A binder for this site has to fit a chemically mixed surface: an exposed tryptophan, a stretch of small residues and proline, uncovered backbone groups, and acidic side chains around the rim. The target is a thioredoxin domain-containing protein from Planctomycetota, and the site includes the family's familiar Trp-Cys-Gly-Pro-Cys motif.

Target sequence: MPRADRPDVKLEVIDEQGFAAALRRHRGKVVLVDFWATWCGPCVELFPHTVQLHRRLGDQGLAVISVSLDDPVDDRADVLEFLTHQDATFENFVSRYGAGTKSIEVFEIVDGAVPHFKLYDRHGKLQKTFASGSEGIDPAQIDLAVKALLKNM

The starting design is a 94-residue helical minibinder: DRERRERERRLLREMERLLREYEEYLRLLERVRDPREIGRIFRELRRLNARFNRLARRTKSARFRELEEEWFEYFLEFQRYQKEYWLWERARRQ

In silico complex, binder last:
């Protein structure tokens, strides 16, 4: 089986301490965090946009992190399969706490729903949150915010 | 192609069955008060959503779009239940 050109897509379980550490590893970069789940249709529809941002802006100082709220044991294979299909070669995590209240609390998903995005500046400061509402999330608004922060060296 | 149409029909029947099961769980959720049962129903609804989303990637027929729209409305209803339950739990802990 010749797999020399297949990207290595990885998935790890994460808690609040690991999430904070991941953000620290990317200090100096603008960080977009995509909170999603395989059971969330709108999340699945938006995910290719996140992958596209990584491809286009990764070498300009954007880091992408995904955090799935699927079950870290029961759904791990399905999450990895989806990420592999998407060629998601950035850092990917599944919450240790799954879809429960604990995930909402520790990741501060203020509307309690996915899709949910967090955007951090190069100093690790949260600059913007994109949360589900009645109108949904506009990917163009994510693009504008990301590009604005990338200009701030 | 007869085989392609037959596969699409089987897929659509599966999606319709999932939709009916999903609706049944949503109606059950309206009546249940026990937190353990609510949690179980949430897990079942998430499993059905994930399965539907996997199947939905395999066809683009007009019939599929009708099912997808109905499914989306049920998903919004499920998200509303989850959000209200999480807010209730948080308030209770304070």

Its second helix lies against the target's Thr38 and Trp39, while its third runs from the target's Pro42 to Thr101 and Glu105. Each candidate edits the best design so far. All structures and changes in binding are computed, and none is confirmed by measurement.

## Alanine at 53

Does alanine in place of the binder's Asn53 sacrifice binding strength? Yes, strength is predicted to fall. Asn53, on the second helix, hydrogen-bonds to the backbone of the target's Thr38, and the candidate has no reliable docked arrangement. Alanine cannot make that bond and probably offers too little packing in exchange.

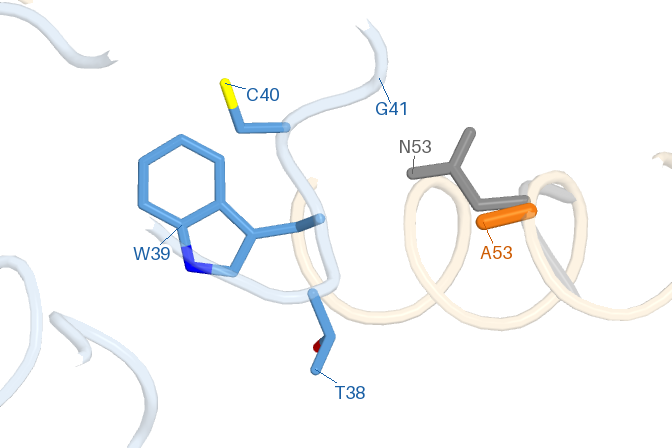
Alanine in place of Asn53, overlaid on the earlier pose near Thr38 and Trp39, with the old side chain gray, the new one orange and target residues blue. Each close-up shows one of several predicted models, with close polar atoms joined by dashes; the text follows the consensus of the predictions, so the two can differ.

## Leucine at 46

Does leucine in place of the binder's Arg46 weaken or strengthen the association? It is predicted to weaken it. Arg46, also on the second helix, rests against the target's Trp39 and Ala99. With leucine, the binder's placement becomes uncertain, so a greasy side chain alone seems insufficient here.

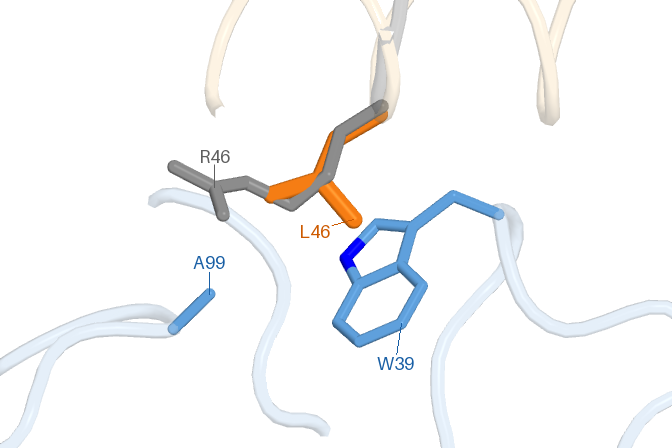
Leucine in place of Arg46, overlaid on the earlier pose beside target Trp39 and Ala99.

## Leucine at 53

Does leucine in place of the binder's Asn53 reduce binding? Yes, a reduction is predicted. Leucine is near asparagine in size but cannot bond to the target's Thr38 backbone. No dependable complex emerges, suggesting that its shape fails to compensate.

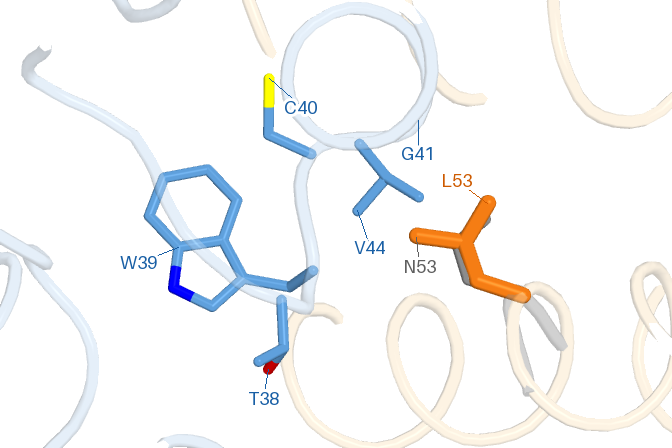
Leucine in place of Asn53, overlaid on the earlier pose near target Thr38, Trp39 and Val44.

## Methionine at 79

Is methionine in place of the binder's Gln79 better, worse or the same for binding? Worse, by prediction. Gln79, on the third helix, hydrogen-bonds to the backbone of Val114 in a target loop. Methionine has similar reach without the amide, which may explain why this candidate finds no convincing position.

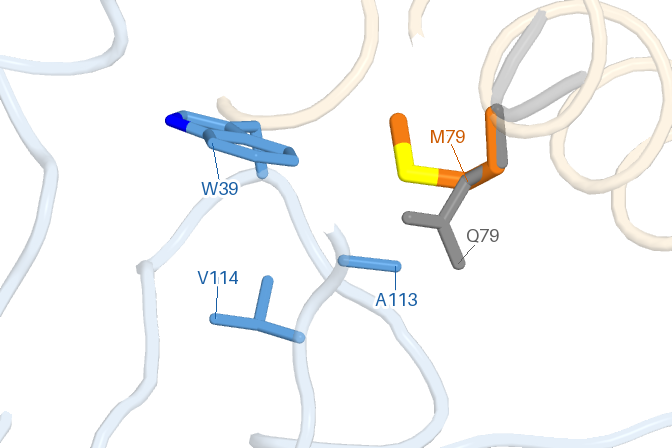
Methionine in place of Gln79, overlaid on the earlier pose near target Ala113 and Val114.

## Arginine at 79

Does arginine in place of the binder's Gln79 give a tighter hold? Seemingly not; the modelled grip loosens, and the docking is unresolved. Arginine can donate hydrogen bonds, but it is longer and charged. The target's Val114 backbone may need glutamine's particular length and amide geometry.

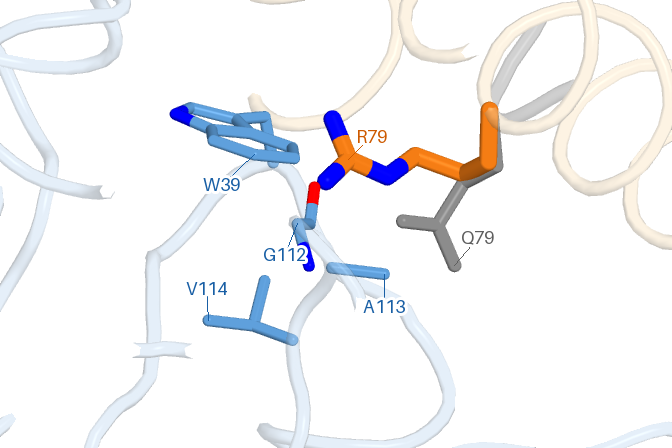
Arginine in place of Gln79, overlaid on the earlier pose near target Gly112, Ala113 and Val114.

## Glutamine at 46

Would one anticipate poorer binding with glutamine in place of the binder's Arg46? Yes, weaker binding is predicted. The model cannot place this candidate with assurance. Glutamine is polar but shorter and neutral, and may cover the target's Trp39 and Ala99 less well.

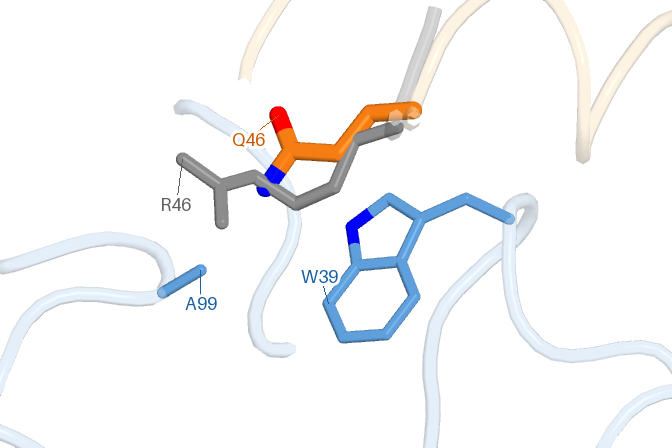
Glutamine in place of Arg46, beside target Trp39 and Ala99.

## Lysine at 57

Does lysine in place of the binder's Arg57 sacrifice strength? Yes, the computed binding suffers. Arg57, on the second helix, only grazes the target's Val44 and Phe82, and lysine keeps its charge. Yet the candidate lacks a trustworthy pose, a result these light contacts do not explain.

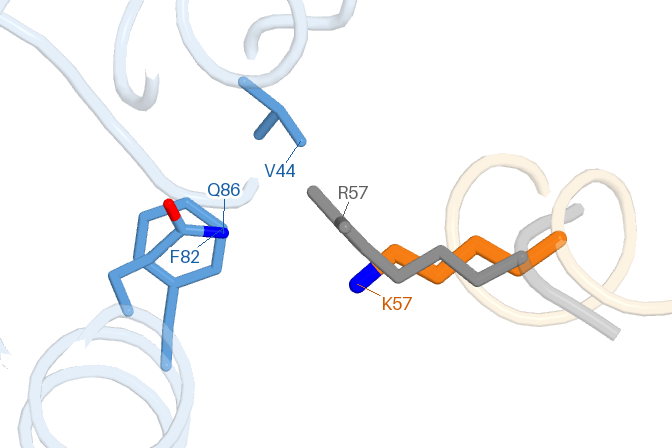
Lysine in place of Arg57, near target Val44, Phe82 and Gln86.

## Glutamine at 53

Does glutamine in place of the binder's Asn53 weaken or strengthen the association? It weakens it in the prediction, leaving the complex poorly defined. The amide survives, but an extra methylene may carry it out of line with the target's Thr38 backbone.

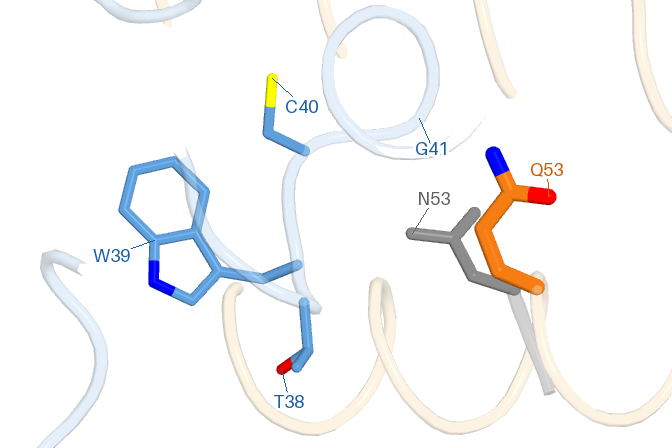
Glutamine in place of Asn53, overlaid on the earlier pose near target Thr38 through Gly41.

## Phenylalanine at 46

Does phenylalanine in place of the binder's Arg46 reduce binding? Yes, it is expected to. A ring could in principle stack on the target's Trp39, but no firm pose results. Together with leucine and glutamine, this suggests that arginine's reach or its cationic group, well suited to aromatic faces, matters here.

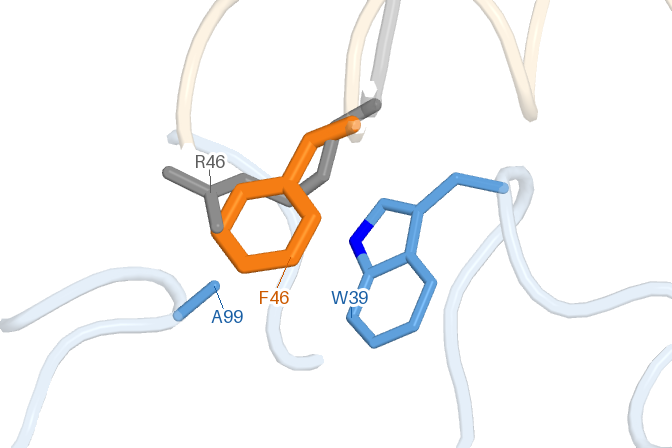
Phenylalanine in place of Arg46, beside target Trp39 and Ala99.

## Isoleucine at 53

Is isoleucine in place of the binder's Asn53 better, worse or the same for binding? About the same, as computed. The bond to the target's Thr38 gives way to packing on Trp39, Cys40, Gly41 and Val44. Isoleucine branches nearer the backbone than leucine, which may let it fit well enough to offset the loss. The starting design remains the best so far.

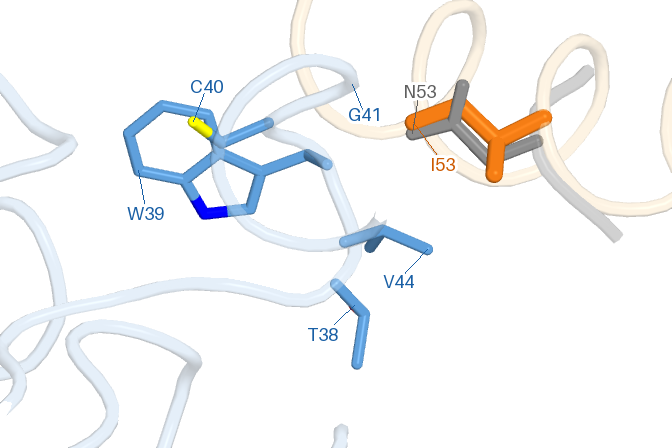
Isoleucine in place of Asn53, near target Trp39, Cys40, Gly41 and Val44.

## Leucine at 75

Does leucine in place of the binder's Phe75 give a tighter hold? Seemingly not; the predicted grip slackens. Phe75, on the third helix, covers the target's Trp39, Cys40 and Pro42. With leucine the binding arrangement is in doubt, perhaps because this patch needs a broad, flat ring.

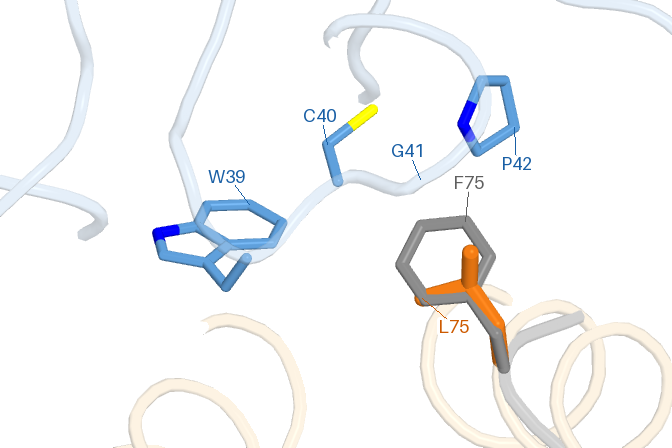
Leucine in place of Phe75, overlaid on the earlier pose near target Trp39, Cys40 and Pro42.

## Glycine at 49

Would one anticipate poorer binding with glycine in place of the binder's Asn49? No; far better binding is predicted. Asn49, on the second helix, packs against the target's Trp39, whereas glycine just brushes Thr38 and Trp39. Elsewhere, the binder's Asn53 gains contact with the target's Val44, and its Trp71 and Phe72 reach Gly41.

Glycine usually costs helix stability, but removing this side chain may let both helices settle closer around the protruding motif. This is now the best design so far, and Gly49 is carried forward.

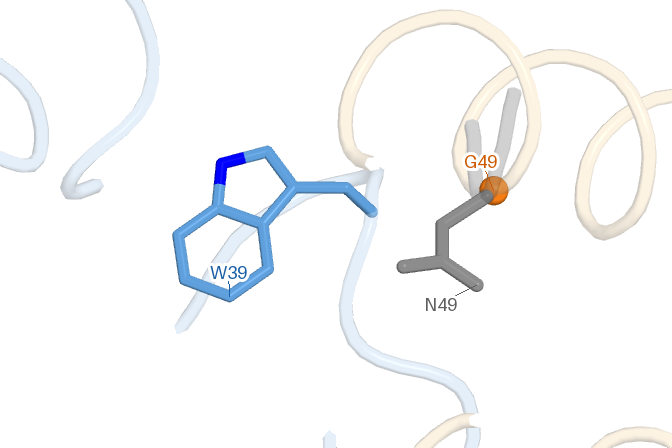
Glycine in place of Asn49, beside target Trp39.

## Serine at 50

Does serine in place of the binder's Ala50 sacrifice strength? No, predicted strength is roughly preserved. Serine keeps this second-helix position packed on the target's Thr38 and Trp39, and adds hydrogen bonds to Thr38 and the Trp39 backbone. These may only repay the cost of taking a hydroxyl out of water. Ala50 stays.

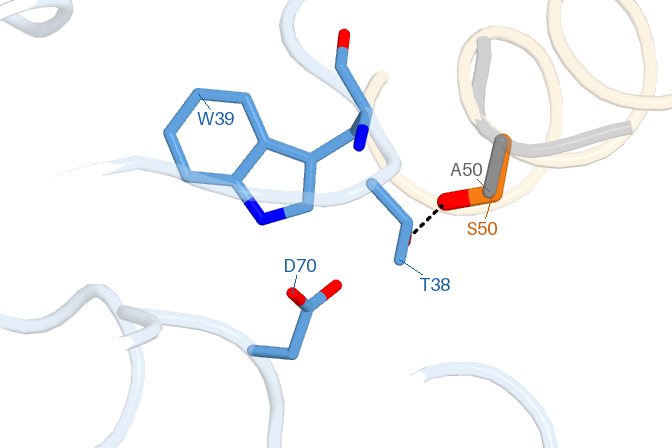
Serine in place of Ala50, near target Thr38, Trp39 and Asp70.

## Glutamine at 53, alongside Gly49

Does glutamine in place of the binder's Asn53 now weaken or strengthen the association? It greatly weakens it in the model. Asn53 here both bonds to the target's Thr38 backbone and packs on Val44. Glutamine again yields no credible docking, so Gly49 apparently does not make room for its extra length.

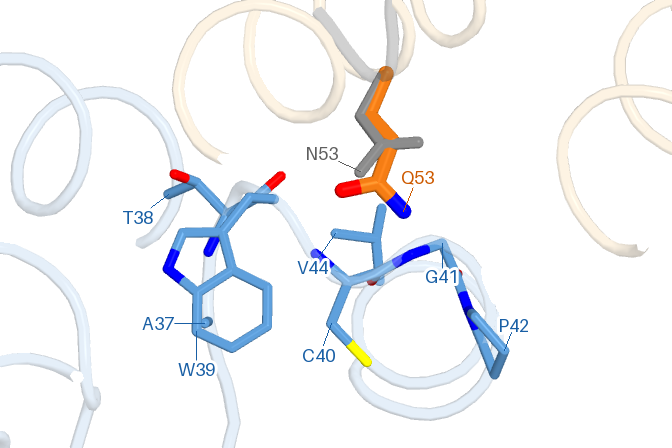
Glutamine in place of Asn53, overlaid on the earlier pose near target Thr38, Gly41 and Val44.

## Isoleucine at 57

Does isoleucine in place of the binder's Arg57 reduce binding? No, predicted binding holds about level. Both side chains pack on the target's Phe82. The binder's Glu89 gains packing on the target's Thr101, while its Trp86 loses touch with Asp111. Charge thus seems dispensable at 57 in this design, but the edit is not kept.

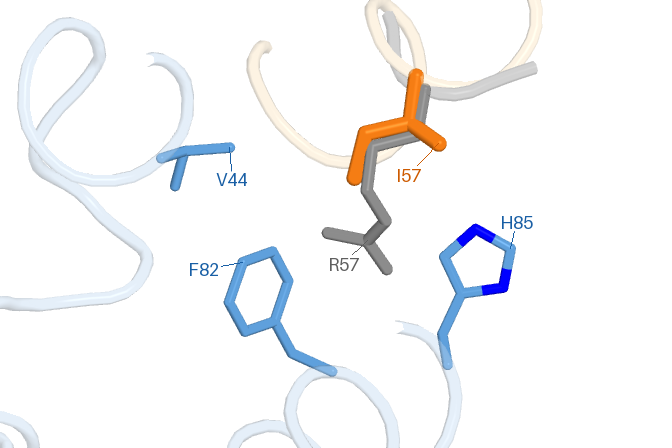
Isoleucine in place of Arg57, near target Val44, Phe82 and His85.

## Tyrosine at 53

Is tyrosine in place of the binder's Asn53 better, worse or the same for binding? Far worse, according to the prediction. Tyrosine packs on the target's Trp39, Cys40 and Gly41, but gives up the Thr38 bond and the Val44 contact. The binder's Trp71 and Phe72 also leave the target's Gly41, and Phe72 leaves Glu45. The bulky ring probably props the third helix away.

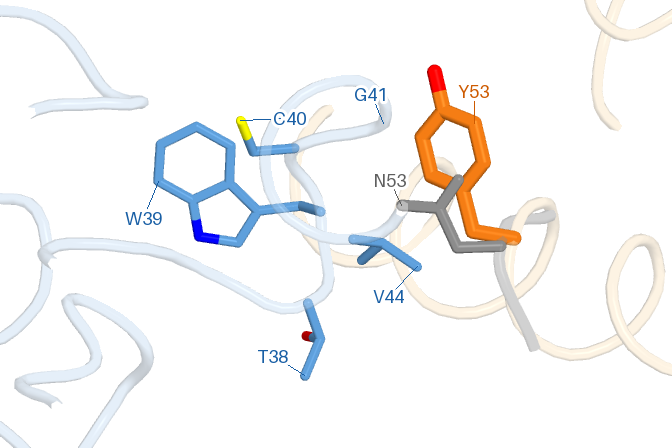
Tyrosine in place of Asn53, near target Trp39, Cys40 and Gly41.

## Alanine at 83

Does alanine in place of the binder's Lys83 give a tighter hold? Seemingly yes; predicted binding improves. Lys83, on the third helix, packs against the target's Asp111 and forms a salt bridge with it, while alanine scarcely reaches it. The contacts do not explain the gain, though exposed salt bridges often contribute little and alanine favors helices. The edit is kept.

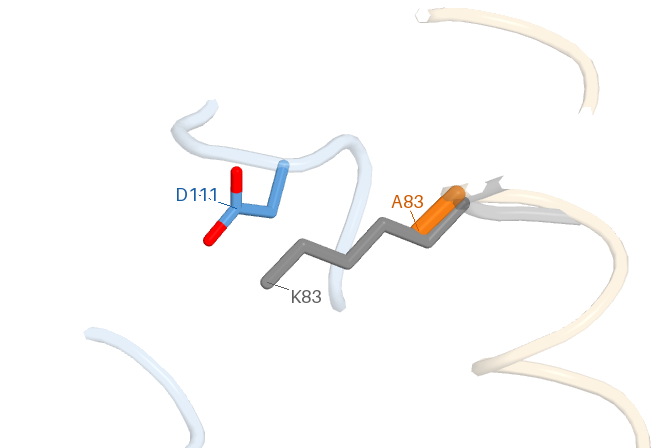
Alanine in place of Lys83, beside target Asp111.

## What this target wants

The best design overall carries Gly49 and Ala83. It has a confidently modelled interface and is predicted to bind far better than the start.

Final sequence: DRERRERERRLLREMERLLREYEEYLRLLERVRDPREIGRIFRELRRLGARFNRLARRTKSARFRELEEEWFEYFLEFQRYQAEYWLWERARRQ

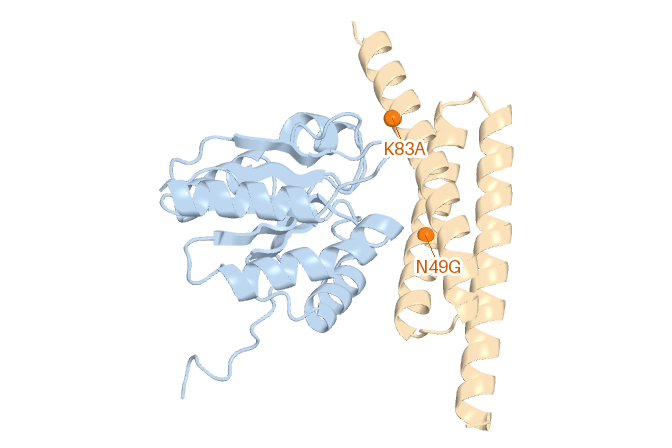
The final complex, with the target pale blue, the binder pale orange and the changed positions, 49 and 83, as orange spheres.

The predictions favor a close fit around the target's Trp39 to Pro42. On the binder, that means arginine at 46, glycine at 49, a small residue at 50 and phenylalanine at 75, with Trp71 and Phe72 against the target's Gly41. They favor the binder's Asn53 and Gln79 for bonding to the target backbone at Thr38 and Val114, although isoleucine matches Asn53 in the starting design. Arginine or isoleucine serves at 57, and alanine is preferred to lysine at 83.

Further modelled contacts go untested by edits. The binder's Arg54 pairs with the target's Asp78 and Glu81, and Arg93 with Glu105. Its Trp86 packs on the target's Thr101, Ile104 and Asp111, its Glu89 bonds to Thr101, and its Glu68 remains near the like-charged Glu45.

The predictions disfavor alanine, leucine, glutamine or tyrosine at 53, lysine at 57, and every replacement tried at 46, 75 and 79. Around this motif, they reward room for the helices to sit close more than added bulk or extra hydrogen bonds.